# Side-chain changes in a minibinder against a peroxiredoxin

The target is a thioredoxin-dependent peroxiredoxin from Hyphomicrobiales.

Target sequence: MAENGGGESAPRPGEVMPPFMLPDENGHLVTLPSLIERGPVAVMFFRGHWCPYCRLNMRAVIQAQDDINAMGAQIVAIMPETQEFTETFKADSGAPFPILTDLDNGYALSLNLAIWLGAEIQQLLSYQDMAKFHGNEGWMLPIPAVFVVGRDGIVKARFVDPDFRKRMEIDDLIEALERVSREN

Starting binder sequence: SEREELRRAARAIFDALPEEEKRIVRRTRRRHGAKDALMILYQLAQNNPNASKHITPRVYELIIRALEQ

Here is the predicted structure of the unmutated complex.
């Protein structure tokens, strides 16, 4: 398990989602307050463009985008990679939503979602240039997570699992966003 | 001035952080510069009431302007 208790202490349903202020793939600042003024937001944490599980998850979310838009909801993706790589990931995936850089994992750290990879995992991933991707030492990653945040800034649903192979089922994401959209 | 006002607020926010987080802000400033350090300072403060209390609506506007020029 991750050193930080597997992300259990990250924001829970009923808690305020801490706001963020992070640059998108074009270098433009995106803030949580501005997003939630327009409707419910799914804040999704990804490990990076190199991760095959993140690529599969991104594709599934993109395939659901029309349904998400129809309910007035939004997606925002957050990962520790610098703009060069968020731009590449957006272009490669076709994501129609912002992919934000969480430089040095400042936001993930504030949520108790950041983990430092142990030596065994570092060895397994040594063929990737993590330091270049992150613009730092390279071995800190967020736990994959999703927070569905209402217009009131409150977490309404979450998925947090330290097993990086697990992701929130798309049907569960859609159901959560639909429920929050109707709670007006 | 706005620059001095922001500097005072950023110092108050920084001083309220745990020492490990202060080290992160310093490393970000050294590697990436003052704007990125201000950005990570904002993020780290959000789940720390002693730090975030210094982020009034006025300070928030100053941070945005500094980050966007």
């Amino acid at each position: 398990m991750a050193e930080n208790g597997g992300g259990e202490s990250a924001p829970r349903p009923g808690e305020v989602m801490p706001p963020f202020m992070l640059p998108d793939e074009n270098g433009h600042l995106v803030t949580l307050p501005s997003l939630i003024e327009r409707g419910p937001v799914a804040v999704m944490f990804f490990r990076g463009h190199w991760c095959p599980y993140c690529r599969l998850n991104m594709r599934a979310v993109i395939q659901a985008q029309d349904d998400i838009n129809a309910m007035g909801a939004q997606i925002v993706a957050i990962m520790p990679e610098t703009q060069e790589f968020t731009e590449t990931f957006k272009a490669d995936s076709g994501a129609p939503f912002p992919i934000l850089t969480d430089l040095d994992n400042g936001y993930a750290l504030s949520l108790n979602l950041a983990i430092w990879l142990g030596a065994e995992i570092q060895q397994l991933l040594s063929y990737q240039d993590m330091a270049k991707f992150h613009g730092n030492e390279g071995w800190m990653l967020p736990i994959p997570a999703v927070f569905v945040v209402g217009r009131d800034g409150i977490v309404k649903a979450r998925f947090v699992d330290p097993d990086f192979r697990k992701r929130m089922e798309i049907d569960d994401l859609i159901e959560a966003l639909e429920r929050v959209s109707r709670e007006n | 001035s706005e620059r001095e006002e922001l500097r005072r607020a950023a110092r108050a926010i920084f001083d309220a952080l745990p020492e490990e987080e202060k080290r992160i802000v310093r490393r970000t400033r050294r590697r990436h510069g003052a704007k990125d350090a201000l950005m990570i300072l904002y993020q780290l403060a959000q789940n720390n009431p002693n730090a975030s209390k210094h982020i009034t609506p006025r300070v928030y506007e100053l941070i945005i302007r500094a980050l966007e020029q």

All structures and outcomes described here are computed, not measured by experiment.

## Variant 1: H32Y

Binder H32, in helix 2, lies against target L103 and G135 and hydrogen-bonds to the G135 backbone. Tyrosine here is predicted to impair binding, so the starting design remains the current lead. The variant cannot be placed reliably on the target, perhaps because the larger ring fits this loop less well.

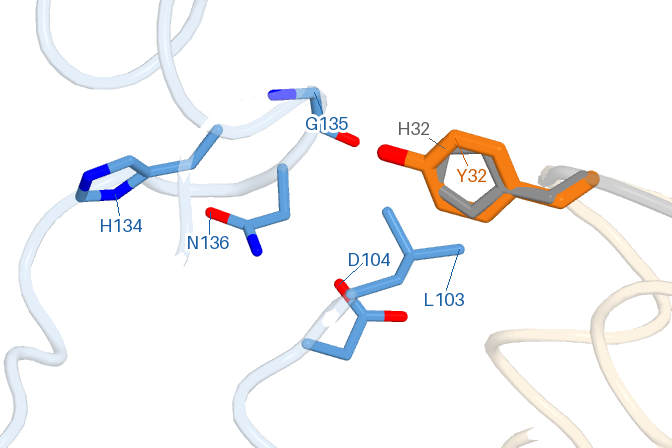
H32Y, overlaid on the earlier pose near target L103, G135 and N136, with the old side chain gray, the new one orange and target residues blue. Here and below, any dashes link polar atoms that lie close in one sampled model; a bond that most other predictions lack is treated as absent in the text.

## Variant 2: Q43N

In helix 3, binder Q43 hydrogen-bonds to the backbone of target M21 and touches L22, G106 and Y107. With asparagine, predicted affinity rises sharply, and this variant becomes the current lead. N43 keeps the hydrogen bond and the Y107 contact. The shorter amide may let the helix settle better while making the same bond.

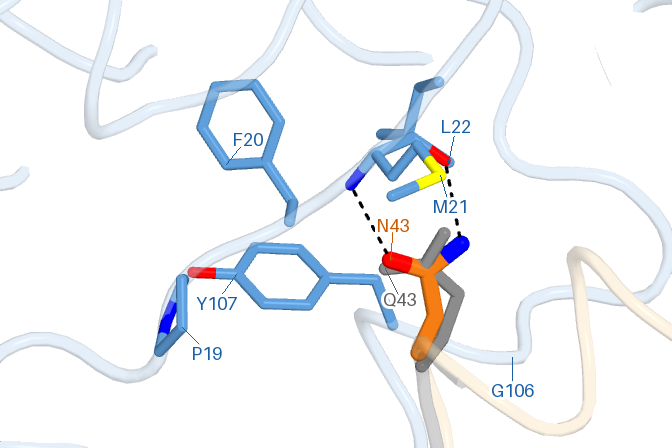
Q43N among target M21, L22, G106 and Y107.

## Variant 3: E21F

Binder E21, in helix 2, has no lasting contact with the target. Phenylalanine is computed to be strongly favorable and is carried forward. Its ring rests on target L109 and S110, and binder I24 now meets L109 too. The gain probably comes from covering nonpolar surface that a charged glutamate suits poorly.

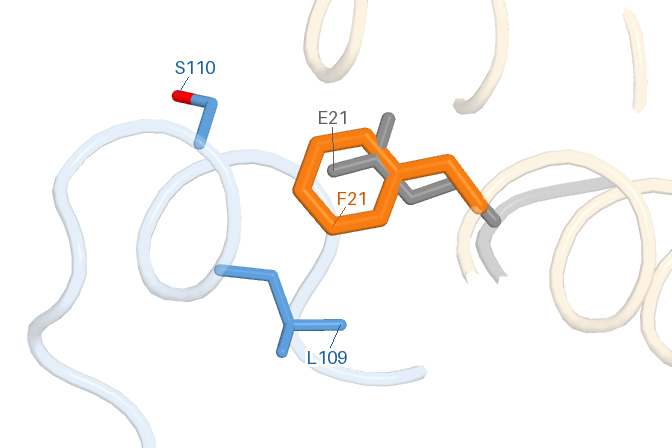
E21F beside target L109 and S110.

## Variant 4: L44R

Binder L44, in helix 3, sits against target G106 and L109. Arginine is predicted to impair binding severely, and leucine stays. No dependable model of the complex emerges. A long, charged side chain is probably hard to bury against this nonpolar part of the target helix.

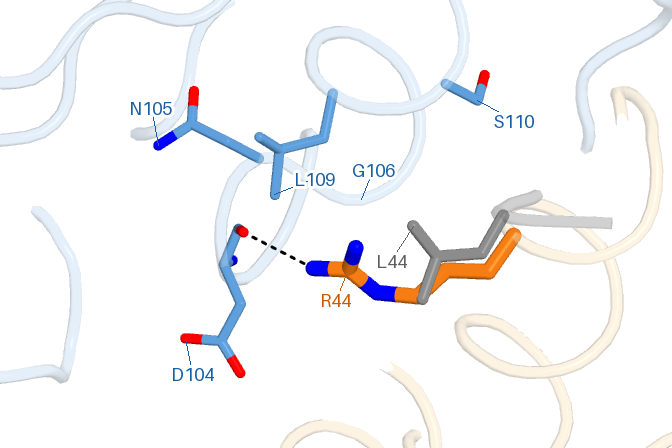
L44R near target G106, L109 and S110.

## Variant 5: Q46F

Binder Q46, at the end of helix 3, touches target P19. Predicted affinity falls steeply with phenylalanine, and the change is dropped. The ring reaches both P18 and P19, but neighboring contacts shift: binder Y42 gains target P19, while binder F21, I24 and N47 lose target S110, L109 and P18, respectively. Its bulk may push the binder out of position.

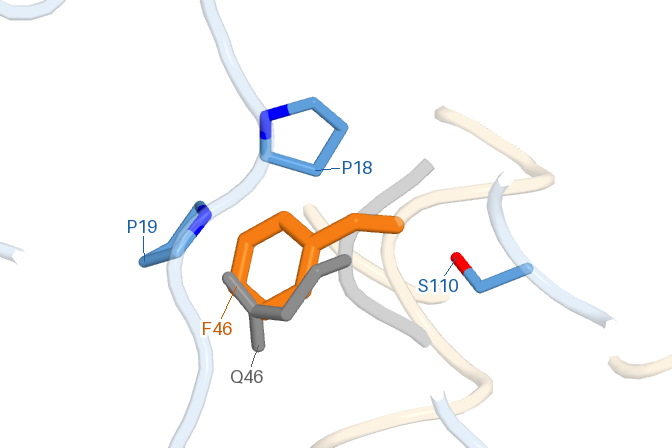
Q46F with target P18, P19 and S110.

## Variant 6: H32Y

In the current lead, Q43N/E21F, binder H32 still touches target L103 and bonds to the G135 backbone. Tyrosine is again computed to be unfavorable, so histidine is retained. This time Y32 is modelled with both interactions, but it no longer nestles against G135, and binder I24 leaves target L109. The loop appears to prefer the smaller ring.

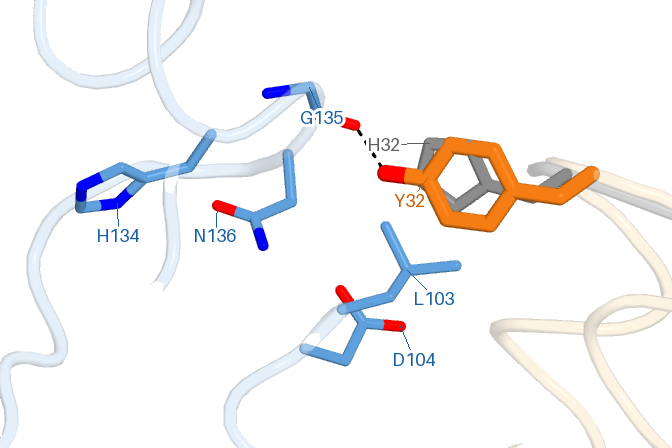
H32Y beside target L103, G135 and N136.

## Variant 7: N47L

Binder N47, in the loop after helix 3, contacts target P18 and S110 and hydrogen-bonds to the S110 backbone. Leucine is predicted to impair binding greatly and is not kept. It touches target P18, S110 and L111, but its side chain cannot form the hydrogen bond, a likely cause of the loss. Among other shifts, binder F21 parts from target S110, and binder L67 from target M21.

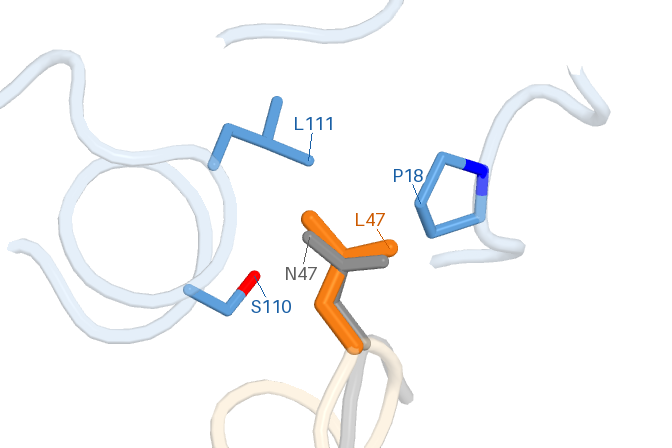
N47L among target P18, S110 and L111.

## Variant 8: N47I

Isoleucine now replaces the same binder asparagine, the partner of target P18 and S110. Predicted affinity falls, leaving the current lead in place. I47 touches only S110, which binder F21 again loses. Both nonpolar replacements give up the side-chain hydrogen bond, suggesting that it matters more here than hydrophobic contact.

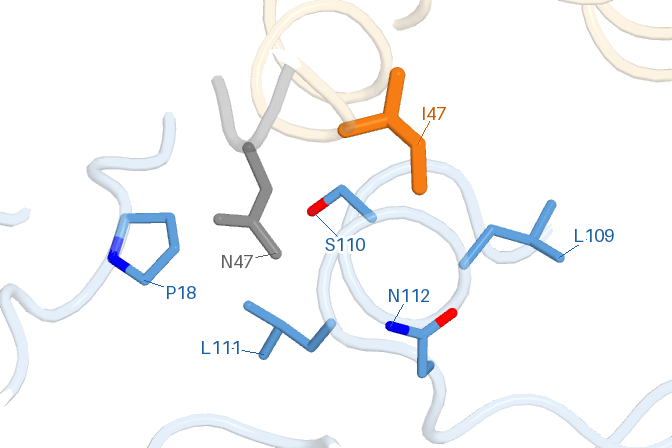
N47I near target P18, S110 and L111.

## Variant 9: Q46V

Binder Q46, resting on target P19, is changed to valine. The change is predicted to improve binding and joins the current lead. V46 touches target P18, P19 and Y107. Binder Y42 gains a hydrogen bond to the P19 backbone and binder E68 reaches target L29, although binder I24 loses target L109. A compact nonpolar group seems to fit beside the prolines where phenylalanine is too large.

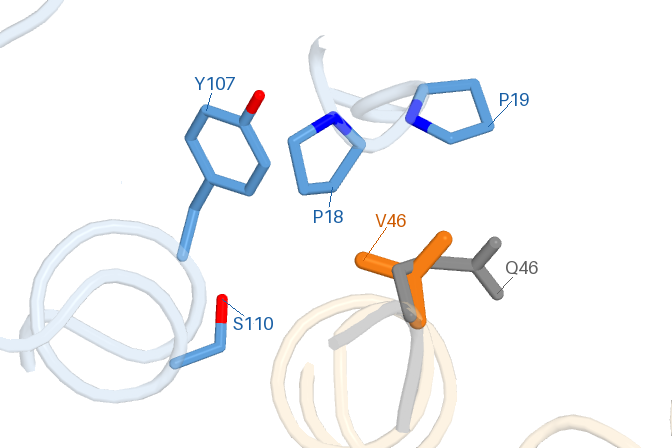
Q46V with target P18, P19 and Y107.

## Variant 10: Y60V

Binder Y60, in helix 5, lies on target M21. Predicted affinity is essentially unchanged with valine, and tyrosine stays. V60 only grazes M21, and binder E68 loses target L29. The ring may be dispensable because other binder residues also cover this methionine.

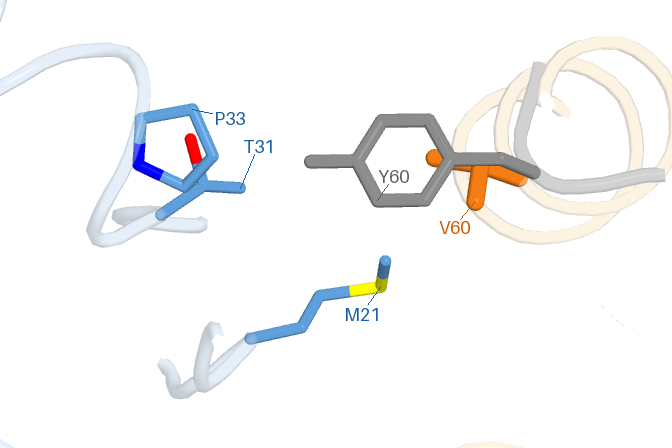
Y60V near target M21, T31 and P33.

## Variant 11: N43M

Binder N43 now bonds to the backbone of target M21, touches L22 and Y107, and bonds through its own backbone to target S110. Methionine is computed to be highly unfavorable and is discarded. The variant's placement is uncertain, but methionine is longer and lacks the amide. Together with the glutamine comparison, this points to a site suited to a short hydrogen-bonding side chain.

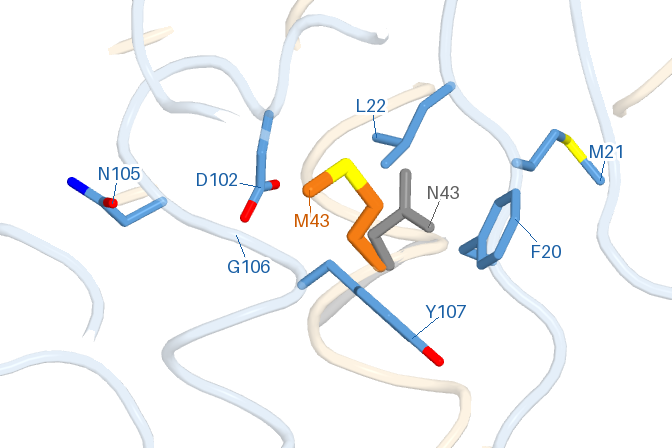
N43M, overlaid on the earlier pose near target M21, L22, G106 and Y107.

## Variant 12: M39L

In helix 3, binder M39 contacts target P23. Leucine is computed to be about neutral, so the current lead stands. L39 keeps P23 and adds target M21. Either nonpolar side chain apparently covers this spot adequately.

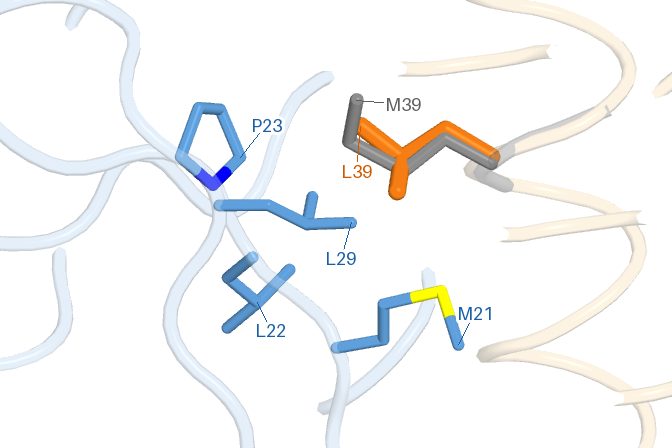
M39L beside target M21 and P23.

## Variant 13: I40N

Binder I40, also in helix 3, lies against target D104 and G106. Asparagine makes little difference to predicted affinity and is not adopted. N40 trades those contacts for a hydrogen bond to the backbone of target L103, while binder E68 loses target L29. The new bond may roughly offset the lost packing.

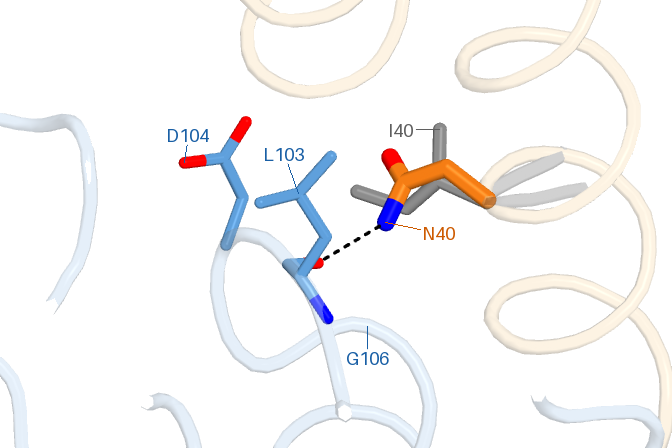
I40N with target L103, D104 and G106.

## Variant 14: Y42W

From helix 3, binder Y42 bonds to the backbone of target P19 and leans on F20 and M21. Tryptophan brings a large fall in predicted affinity, so tyrosine is kept. W42 retains a bond to P19 and contact with M21 but loses F20. That difference alone does not clearly explain so large an effect.

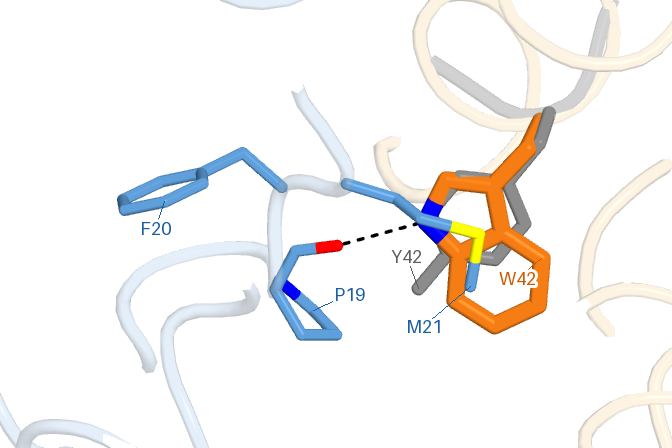
Y42W against target P19, F20 and M21.

## Variant 15: I64F

Binder I64, in helix 5, touches target M21 and L29. With phenylalanine, binding is predicted to stay about the same, and isoleucine remains. The ring extends to target T31 as well, while binder E68 loses L29. Extra bulk seems to be tolerated here without net benefit.

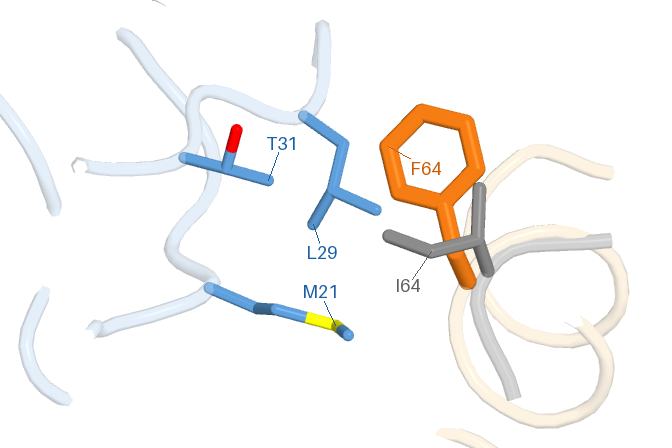
I64F near target M21, L29 and T31.

## Variant 16: I40W

Tryptophan replaces binder I40 where it meets target D104 and G106. This change is computed to be very unfavorable and is set aside. The model gives no reliable bound arrangement. Since asparagine is tolerated, the likely problem is size: the indole may have no room so close to the target backbone.

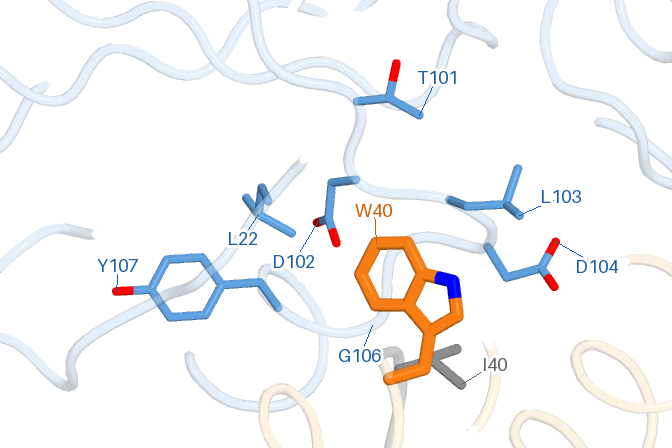
I40W among target L103, D104, G106 and Y107.

## The final design

The best design is Q43N/E21F/Q46V, whose predicted affinity is far above that of the starting binder.

Final sequence: SEREELRRAARAIFDALPEEFKRIVRRTRRRHGAKDALMILYNLAVNNPNASKHITPRVYELIIRALEQ

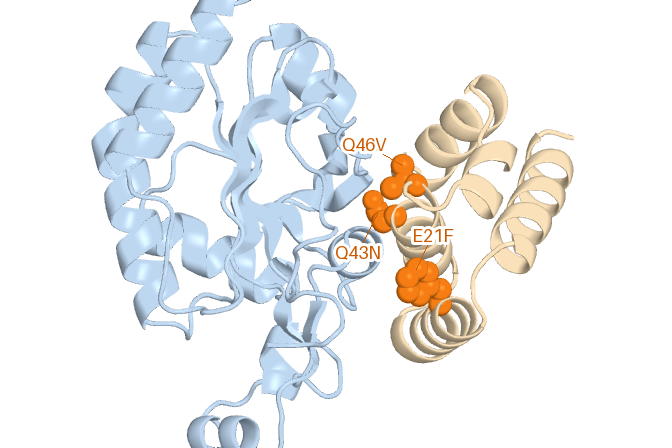
The final complex, with the target pale blue, the binder pale orange and the changed side chains F21, N43 and V46 as orange spheres.

## What the target wants from a binder

The predictions favor an interface centered on binder helix 3, with hydrogen bonds to the target backbone: binder Y42 to target P19, binder N43 to target M21, and binder N47, just past the helix, to target S110. In helix 2, binder H32 similarly engages target G135.

Around these bonds, they favor nonpolar side chains of suitable size: binder F21 and L44 over target L109, and a compact V46 against target P18, P19 and Y107. Binder positions 39, 60 and 64 tolerate the nonpolar alternatives tried, and position 40 accepts isoleucine or asparagine.

The predictions argue against larger rings at binder positions 32 and 42, bulky aromatics at 40 and 46, longer side chains at 43, arginine at 44 and nonpolar replacements at 47. A side chain that touches more of the target does not necessarily raise predicted affinity, so fit and preserved hydrogen bonds appear to be the better guides.